The target is a Tyr recombinase domain-containing protein, and the starting design is a nanobody (VHH) with no well-defined placement on it. All structures and outcomes here are computed rather than measured, and real binding may differ.

Target sequence: MLMIAGNSPVPATNYETAIALRGMALLQPYLPKYLLAPEVAVLLHYLPDERQRMLFATLWNTGARITEALTITPEDLQLDGPRPCIRLRTLKQRQRGRGRPSADEKIARIVPLLDAAYVDQLRRYLATFRTGRRRPLFAVSRKTAWLWMQQAIDRAREEGIEFALPAINPKTLRHSFAMHLFFNHVPPKVVQAYMGHERYESTEVYLKVFALDVAPQLGVTFSLDHRDYSHLLTRK

Starting design: QLQLVESGGGLVQAGGSLRLSCTASGSPFVMGWFRQGPGKEREFVAVIYARSGRTYYVDSVKGRFTISRDNAKNTLYLQMNSLKSEDTAVYYCAAVGEDDRGKVYWGKGTRVTVSS

A model of the two together, with the target as the first chain:
Amino acid sequence: MLMIAGNSPVPATNYETAIALRGMALLQPYLPKYLLAPEVAVLLHYLPDERQRMLFATLWNTGARITEALTITPEDLQLDGPRPCIRLRTLKQRQRGRGRPSADEKIARIVPLLDAAYVDQLRRYLATFRTGRRRPLFAVSRKTAWLWMQQAIDRAREEGIEFALPAINPKTLRHSFAMHLFFNHVPPKVVQAYMGHERYESTEVYLKVFALDVAPQLGVTFSLDHRDYSHLLTRK
Amino acid sequence: QLQLVESGGGLVQAGGSLRLSCTASGSPFVMGWFRQGPGKEREFVAVIYARSGRTYYVDSVKGRFTISRDNAKNTLYLQMNSLKSEDTAVYYCAAVGEDDRGKVYWGKGTRVTVSS
């Protein structure tokens, strides 16, 4: 298998530069506020127990709305096999301008679980807590989840850690997921599907942030040495 | 709630220097400068985080402009050196407050004219 330079996410993104670029985005109205992957890692560290960490790791790895995450059951998980994934269900979606779907017809979407370490962590969590197939993995309220996140931020601050956003809440992790996918070259229509956006305009808001001078970080090259490839085109 | 007041604009010859100021009436989290030249859209110039002091500049001003803050005066500065005619614009101060989620506050702007 041939690896071509510049084909990976920009892992060498200078953290200083990435934070500064986000500062530019913070000054533009209507743009989403997001964390970078290193910042998420630090935030998750300050959650004190496995249940809290798993909930927010799930938001980070799937882009789930907090309401969707709080309804996940073991039945929604496909962790075995070559394509681990999770089913996310929006609790209620009101139809505009036409007949309604029934109350039982929640909109569902399948999100692949792209990080093998997260999948392993989730398997261990299920083995530890032995949640019933149809019972929520995270049996807490939205308010409790919000409070958990604020307490983690406060603990970090007590140790001298400051996050470079004025406010962080569960929706921040959903924004961070979308931006992380864009920085890793996921096509916009795929991001739209994973986010569960009915309207493409909802996904476009993240593209405005992405377009803020990220070209130097893309690593796309067009120069290839013909000596490495001419054999692919030889006649025989 | 933030109120932002710019000052320091004026007429200057190419190659010259000018310092813009922006005084804030609240607690900014991040502050920056934008500019709008004749017939152009408003464009980003520079940004600074209030606490960490981290900065970022658009490429066209890197090495010539310096953004800074005086925390005691709650004042943002833009030191503009080696000015060029293309730097002619109305310069706007912008900020997001620590207490206001997502809202961007703007000053009225201050005009900088660079003559050849």
């Amino acid at each position: 298998m041939l690896m071509i330079a510049g084909n990976s996410p920009v892992p060498a993104t200078n953290y200083e530069t990435a934070i500064a670029l986000r500062g530019m985005a913070l000054l533009q109205p209507y743009l989403p506020k997001y964390l970078l992957a290193p910042e998420v890692a630090v935030l998750l560290h300050y959650l004190p127990d496995e249940r809290q960490r798993m909930l927010f790791a799930t938001l980070w790895n799937t882009g789930a709305r907090i309401t969707e995450a709080l309804t996940i059951t073991p039945e929604d998980l496909q962790l075995d096999g070559p394509r681990p994934c999770i089913r996310l269900r929006t609790l209620k979606q009101r139809q505009r301008g036409r007949g309604r779907p029934s109350a039982d017809e929640k909109i569902a979407r399948i999100v692949p679980l792209l990080d093998a370490a997260y999948v392993d962590q989730l398997r261990r969590y299920l083995a530890t807590f032995r949640t019933g197939r149809r019972r929520p993995l995270f049996a807490v309220s939205r308010k409790t989840a919000w409070l958990w996140m604020q307490q983690a931020i406060d603990r970090a601050r007590e140790e001298g850690i400051e996050f470079a956003l004025p406010a962080i809440n569960p929706k921040t992790l959903r924004h961070s997921f979308a931006m992380h996918l864009f920085f890793n070259h996921v096509p916009p229509k795929v991001v739209q599907a994973y986010m569960g956006h009915e309207r493409y305009e909802s996904t476009e808001v993240y593209l405005k942030v992405f377009a803020l001078d990220v070209a130097p970080q893309l690593g796309v090259t067009f120069s290839l040495d013909h000596r490495d490839y001419s054999h692919l085109l030889t006649r025989k | 709630q933030l109120q932002l007041v710019e000052s320091g604009g004026g007429l200057v010859q190419a190659g010259g220097s000018l310092r813009l100021s922006c005084t804030a009436s609240g607690s900014p989290f991040v502050m920056g400068w934008f500019r709008q030249g004749p017939g152009k859209e408003r464009e980003f110039v520079a940004v600074i985080y209030a606490r960490s002091g981290r900065t970022y500049y658009v490429d066209s001003v890197k090495g010539r402009f310096t953004i800074s803050r005086d925390n005691a005066k709650n004042t943002l500065y833009l030191q503009m050196n080696s000015l060029k005619s293309e730097d002619t614009a109305v310069y706007y101060c912008a900020a997001v407050g620590e207490d206001d989620r997502g809202k961007v506050y703007w000053g009225k702007g201050t005009r900088v004219t660079v003559s050849s």

Numbering is sequential along each chain and follows no antibody scheme.

## Mutant 1: Y56I

The binder with Y56I is a weaker predicted hit than the starting design. The change replaces an aromatic ring beside CDR2 with a smaller, branched side chain. Neither version is placed reliably, so contacts cannot explain the difference. Tyr56 stays.

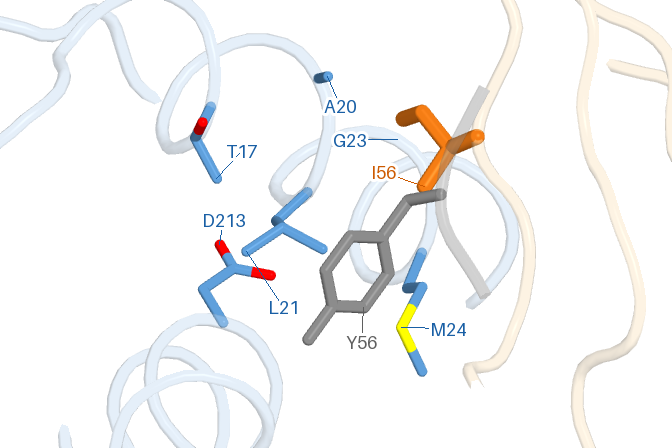
Y56I near target Ala20, Leu21 and Asp213, with the old side chain gray, the new one orange and target residues blue. Only one of the repeated predictions is pictured each time, with dashes for its possible hydrogen bonds; the discussion ignores those that don't recur across predictions.

## Mutant 2: R54L

The binder bearing R54L is predicted to engage the target far more tightly than the starting design does. It now adopts a defined position, with Leu54 of CDR2 against Glu16 and Ile19 on a target helix. Leucine probably suits Ile19 and the aliphatic stem of Glu16 better than a flexible, charged arginine does. R54L is carried forward.

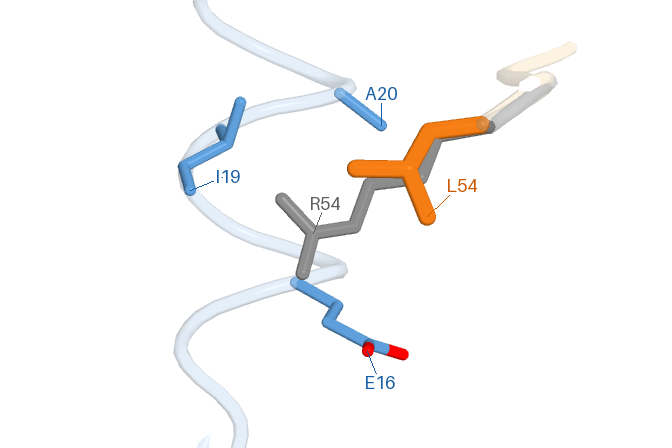
Overlay of R54L with target Glu16, Ile19 and Ala20.

## Mutant 3: R101M

With R101M present, the binder's modelled hold on the target loosens relative to the best design so far. Arg101 in CDR3 rests on Pro166 in a target loop, while methionine reaches both Pro166 and Ala167. The added contact does not explain the decline, which may reflect loss of arginine's polar end. Arg101 is kept.

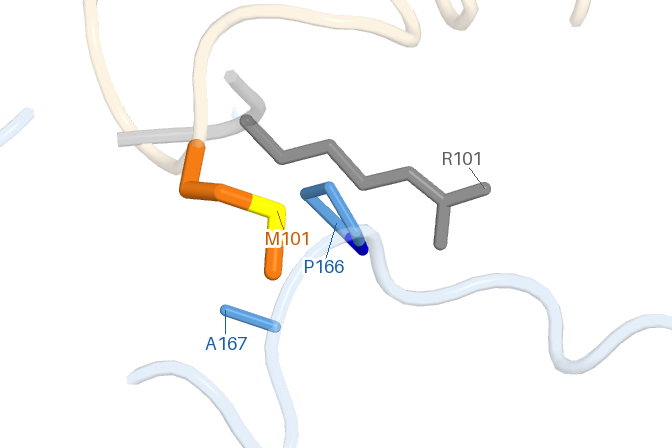
Overlay of R101M with target Pro166 and Ala167.

## Mutant 4: L54N

L54N is expected to weaken binding greatly. Where leucine covers target Glu16 and Ile19, asparagine only grazes Ile19, and a new contact between binder Tyr49 and target Ala164 does not compensate. Asparagine is near leucine in size but polar, suggesting that this patch prefers a nonpolar partner. Leu54 stays.

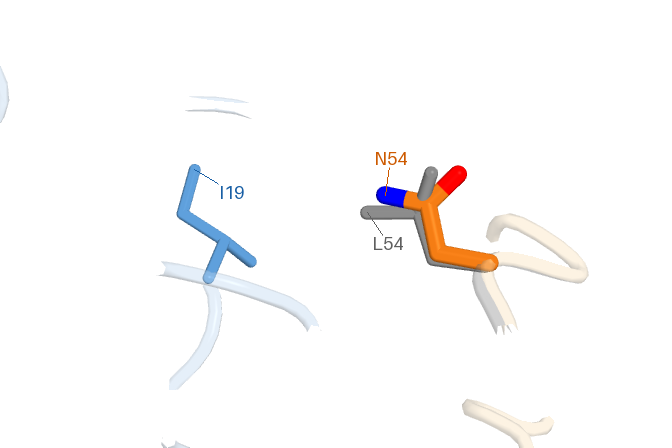
Overlay of L54N with target Ile19.

## Mutant 5: R101F

For predicted binding, R101F is detrimental. Like methionine, phenylalanine keeps target Pro166 and adds Ala167, and here binder Tyr49 also gains target Ala164. Both hydrophobic replacements fall short of arginine, so its charge or hydrogen bonding may matter more than extra packing. The change is dropped.

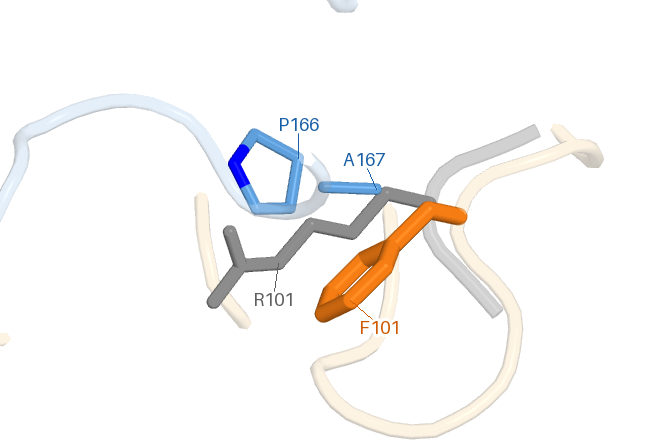
Overlay of R101F with target Pro166 and Ala167.

## Mutant 6: Y56I

For Y56I, now made alongside Leu54, the model expects binding to fall sharply. Tyr56 lies against target Ala20 and Leu21 in the best design so far, whereas the mutant has no settled position. Isoleucine probably lacks the reach and flat face needed to cover this part of the helix. Tyr56 is retained.

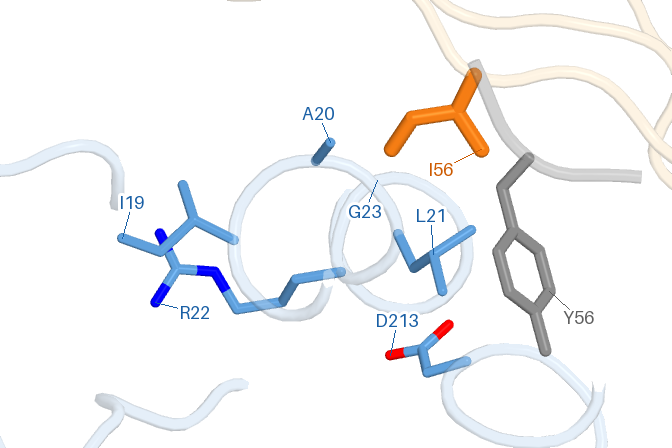
Y56I near target Ala20, Leu21 and Asp213.

## Mutant 7: F29Y/V30I/V47Y/T55G

The binder with F29Y/V30I/V47Y/T55G is a far weaker predicted hit than the best design so far. Beforehand, binder Val30 and Val47 both meet target Gly23 and Leu27, Phe29 meets target Ala164, and Thr55 skims target Ala20. The mutant cannot be placed reliably and is set aside. Glycine allows a close approach to the helix, which larger replacements for the valines might obstruct, though no change is isolated.

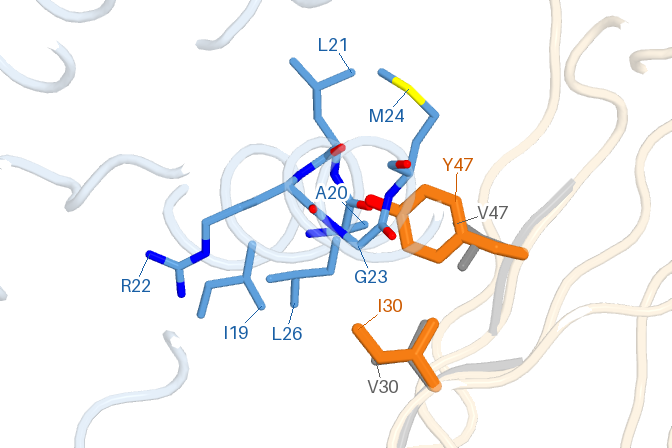
Overlay of V47Y and V30I with target Gly23, Met24 and Leu26.

## Mutant 8: V30Y/L54I/T55L/A95F

The binder bearing V30Y/L54I/T55L/A95F is predicted to engage the target far less tightly than the best design so far does. Val30 sits on target Gly23 and Leu27, and Leu54 on Glu16 and Ile19, while Thr55 and Ala95 brush target Ala20 and Leu27, respectively. No dependable arrangement survives the changes, and none is kept. Added bulk near Leu27 is one possible cause among several.

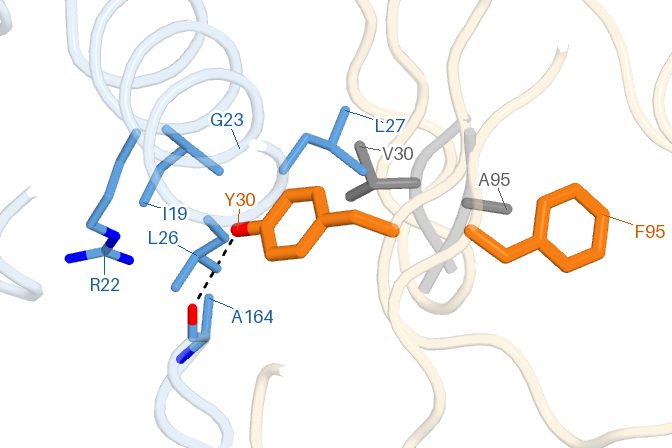
V30Y and A95F near target Gly23, Leu26 and Leu27.

## Mutant 9: A94I

With A94I present, the binder's modelled hold loosens greatly. Ala94, at the base of CDR3, makes only marginal contact with target Leu27, yet isoleucine leaves the binder without a clear placement. The larger side chain may crowd the interface or disturb the nanobody's own packing. Ala94 stays.

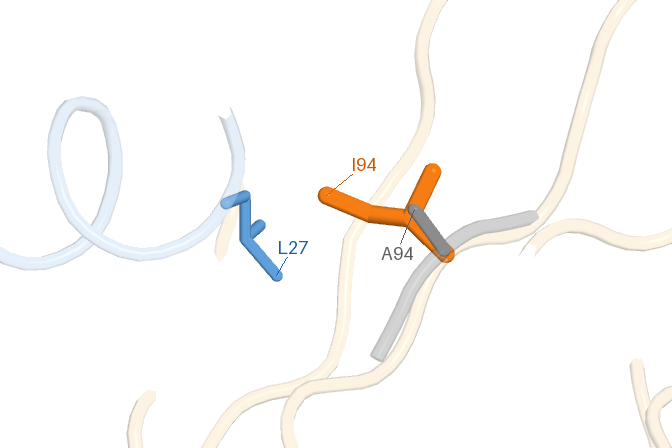
Overlay of A94I with target Leu27.

## Mutant 10: V30F

V30F is expected to weaken binding severely. Val30 in CDR1 fits against target Gly23 and Leu27, but with phenylalanine the complex becomes uncertain. This single change suggests that the space is too shallow for a ring, even a hydrophobic one. Val30 is kept.

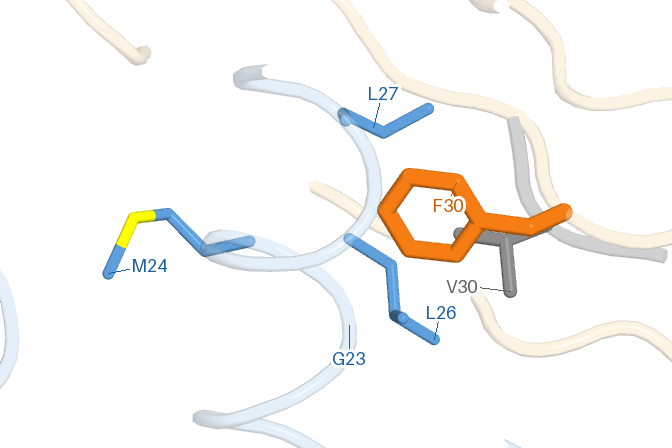
Overlay of V30F with target Gly23, Met24, Leu26 and Leu27.

## Mutant 11: V30F/Y49W/Y56T/R101Q

For predicted binding, V30F/Y49W/Y56T/R101Q is strongly detrimental. Binder Tyr49 hydrogen-bonds to the backbone of target Ile19 and Gly23 and lies over them and Ala20; tryptophan lacks its hydroxyl. The other changes replace the binder's partners for Gly23 and Leu27, Ala20 and Leu21, and Pro166. The mutant has no reliable position and is dropped. Because V30F alone is already very costly, little follows about Y49W.

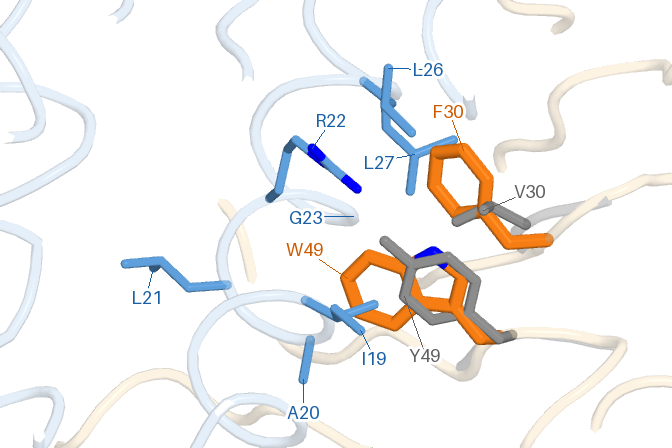
Overlay of Y49W and V30F with target Ile19, Ala20, Gly23 and Leu27.

## Mutant 12: M31E/R51K/G97D/G102S

For M31E/R51K/G97D/G102S, the model expects binding to rise. Ser102 sits against target Pro166, which glycine only grazes. Binder position 31 still just brushes target Leu27, and positions 51 and 97 have no persistent target contact before or after.

Elsewhere, binder Tyr56 gains target Asp213 and binder Val96 gains target Leu26 and Leu27, while binder Val104 loses target Pro29. CDR3 may be seated better, but no single change can be credited. All four are carried forward.

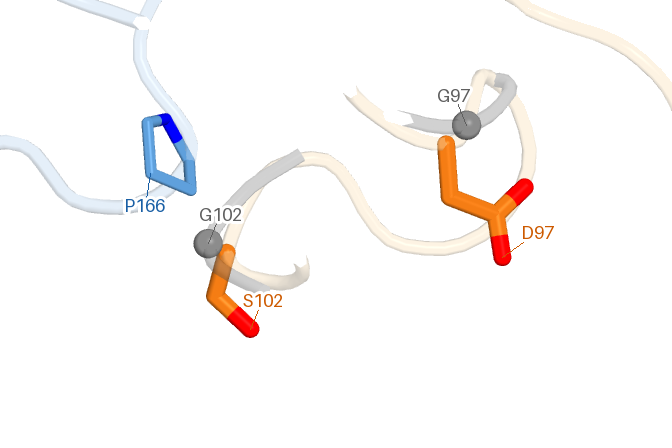
G102S and G97D with target Pro166.

## Mutant 13: F29M/Y49L/L54H/A94M

The binder with F29M/Y49L/L54H/A94M is a far weaker predicted hit than the best design so far. It gives up the Tyr49 hydroxyl, a likely partner for the target backbone at Ile19 and Gly23, and the Phe29 ring against target Ala164. It also puts a more polar residue at position 54 and a larger one at 94, echoing earlier unfavorable changes. Its placement is unresolved, the causes cannot be separated, and it is discarded.

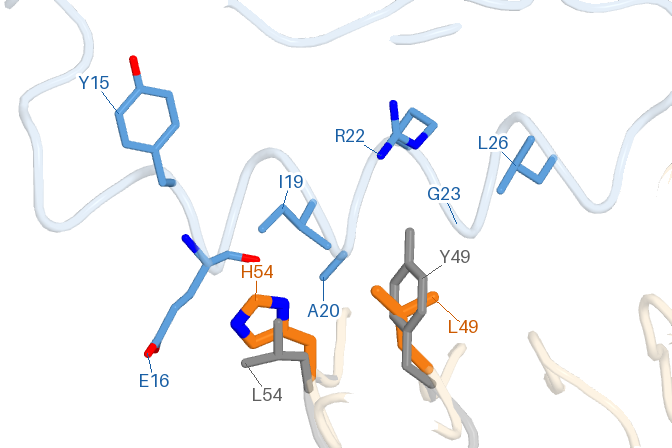
Overlay of Y49L and L54H with target Glu16, Ile19, Ala20 and Gly23.

## Mutant 14: F29L/L54T/R101Y/V104I

The binder bearing F29L/L54T/R101Y/V104I is predicted to engage the target far less tightly than the best design so far does. In that design, Arg101 hydrogen-bonds to the backbone of target Phe163 and rests on Pro166. Binder Phe29 meets Ala164, Leu54 meets Glu16 and Ile19, and Val104 meets Leu27. The mutant finds no definite position and is not kept. Earlier single changes make the loss of Leu54 and Arg101 a plausible contributor.

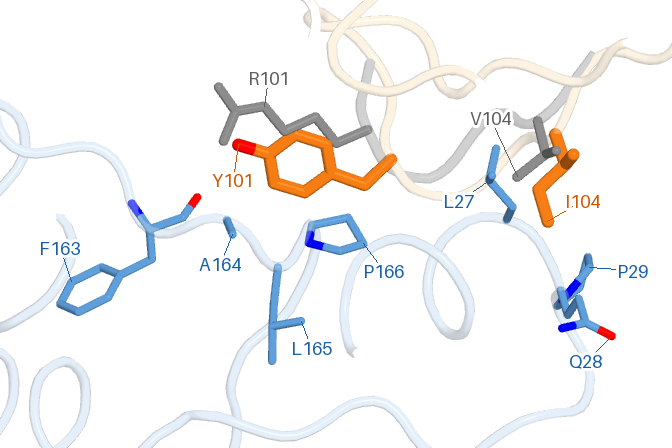
Overlay of R101Y and V104I with target Leu27, Phe163 and Pro166.

## Mutant 15: G32Y/V47M/T55I/V104F

With G32Y/V47M/T55I/V104F present, the binder's modelled hold loosens greatly. Binder Val47 and Val104 both lean on target Leu27, with Val47 also covering Gly23, while Gly32 and Thr55 lightly touch target Leu27 and Ala20, respectively. Every replacement is larger, and the binder is no longer placed with confidence. Crowding around Leu27 is plausible but cannot be assigned to one change. None is retained.

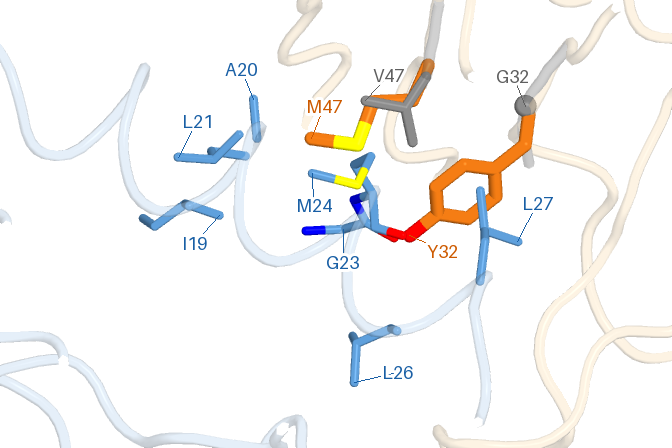
Overlay of V47M and G32Y with target Gly23, Met24 and Leu27.

## Final design and target preferences

The best design overall is mutant 12, which carries M31E/R51K/R54L/G97D/G102S relative to the start. It is predicted to bind far better than the starting design, with moderate confidence in its interface.

Final design: QLQLVESGGGLVQAGGSLRLSCTASGSPFVEGWFRQGPGKEREFVAVIYAKSGLTYYVDSVKGRFTISRDNAKNTLYLQMNSLKSEDTAVYYCAAVDEDDRSKVYWGKGTRVTVSS

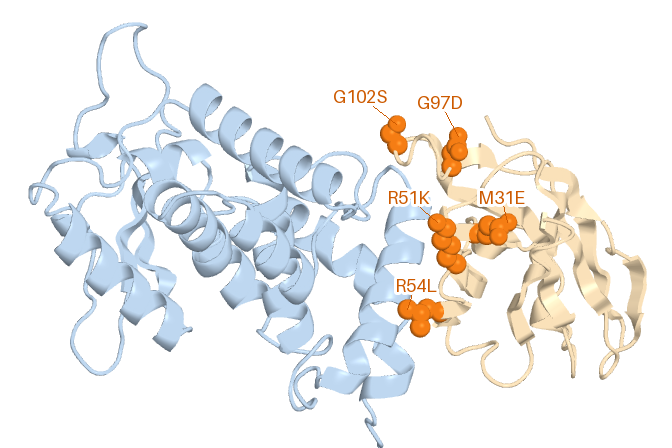
The whole final complex, with the target pale blue, the binder pale orange and side chains that differ from the start as orange spheres.

The predictions favor a largely nonpolar binder face along the target's helical stretch from Glu16 to Leu27. Single changes support leucine at binder position 54 against Glu16 and Ile19, and tyrosine at 56 across Thr17, Ala20 and Leu21, with a hydrogen bond to Asp213. They also support compact Val30 and Ala94 near target Leu27, and Arg101 at the target loop bearing Phe163 and Pro166.

Other roles rest on modelled contacts without isolated tests. Binder Tyr49 hydrogen-bonds to the helix backbone, and binder Phe34, Val47, Val96 and Val104 surround target Leu27. Binder Phe44 covers target Met24 and Leu212, while Phe29 and Ser102 meet target Ala164 and Pro166, respectively. Binder Asp59 lies near the like-charged target Asp213, a possible but untested liability.

The predictions disfavor arginine or asparagine at 54, isoleucine at 56, hydrophobic replacements for Arg101, and added bulk facing target Gly23 and Leu27, where small nonpolar side chains appear to fit best.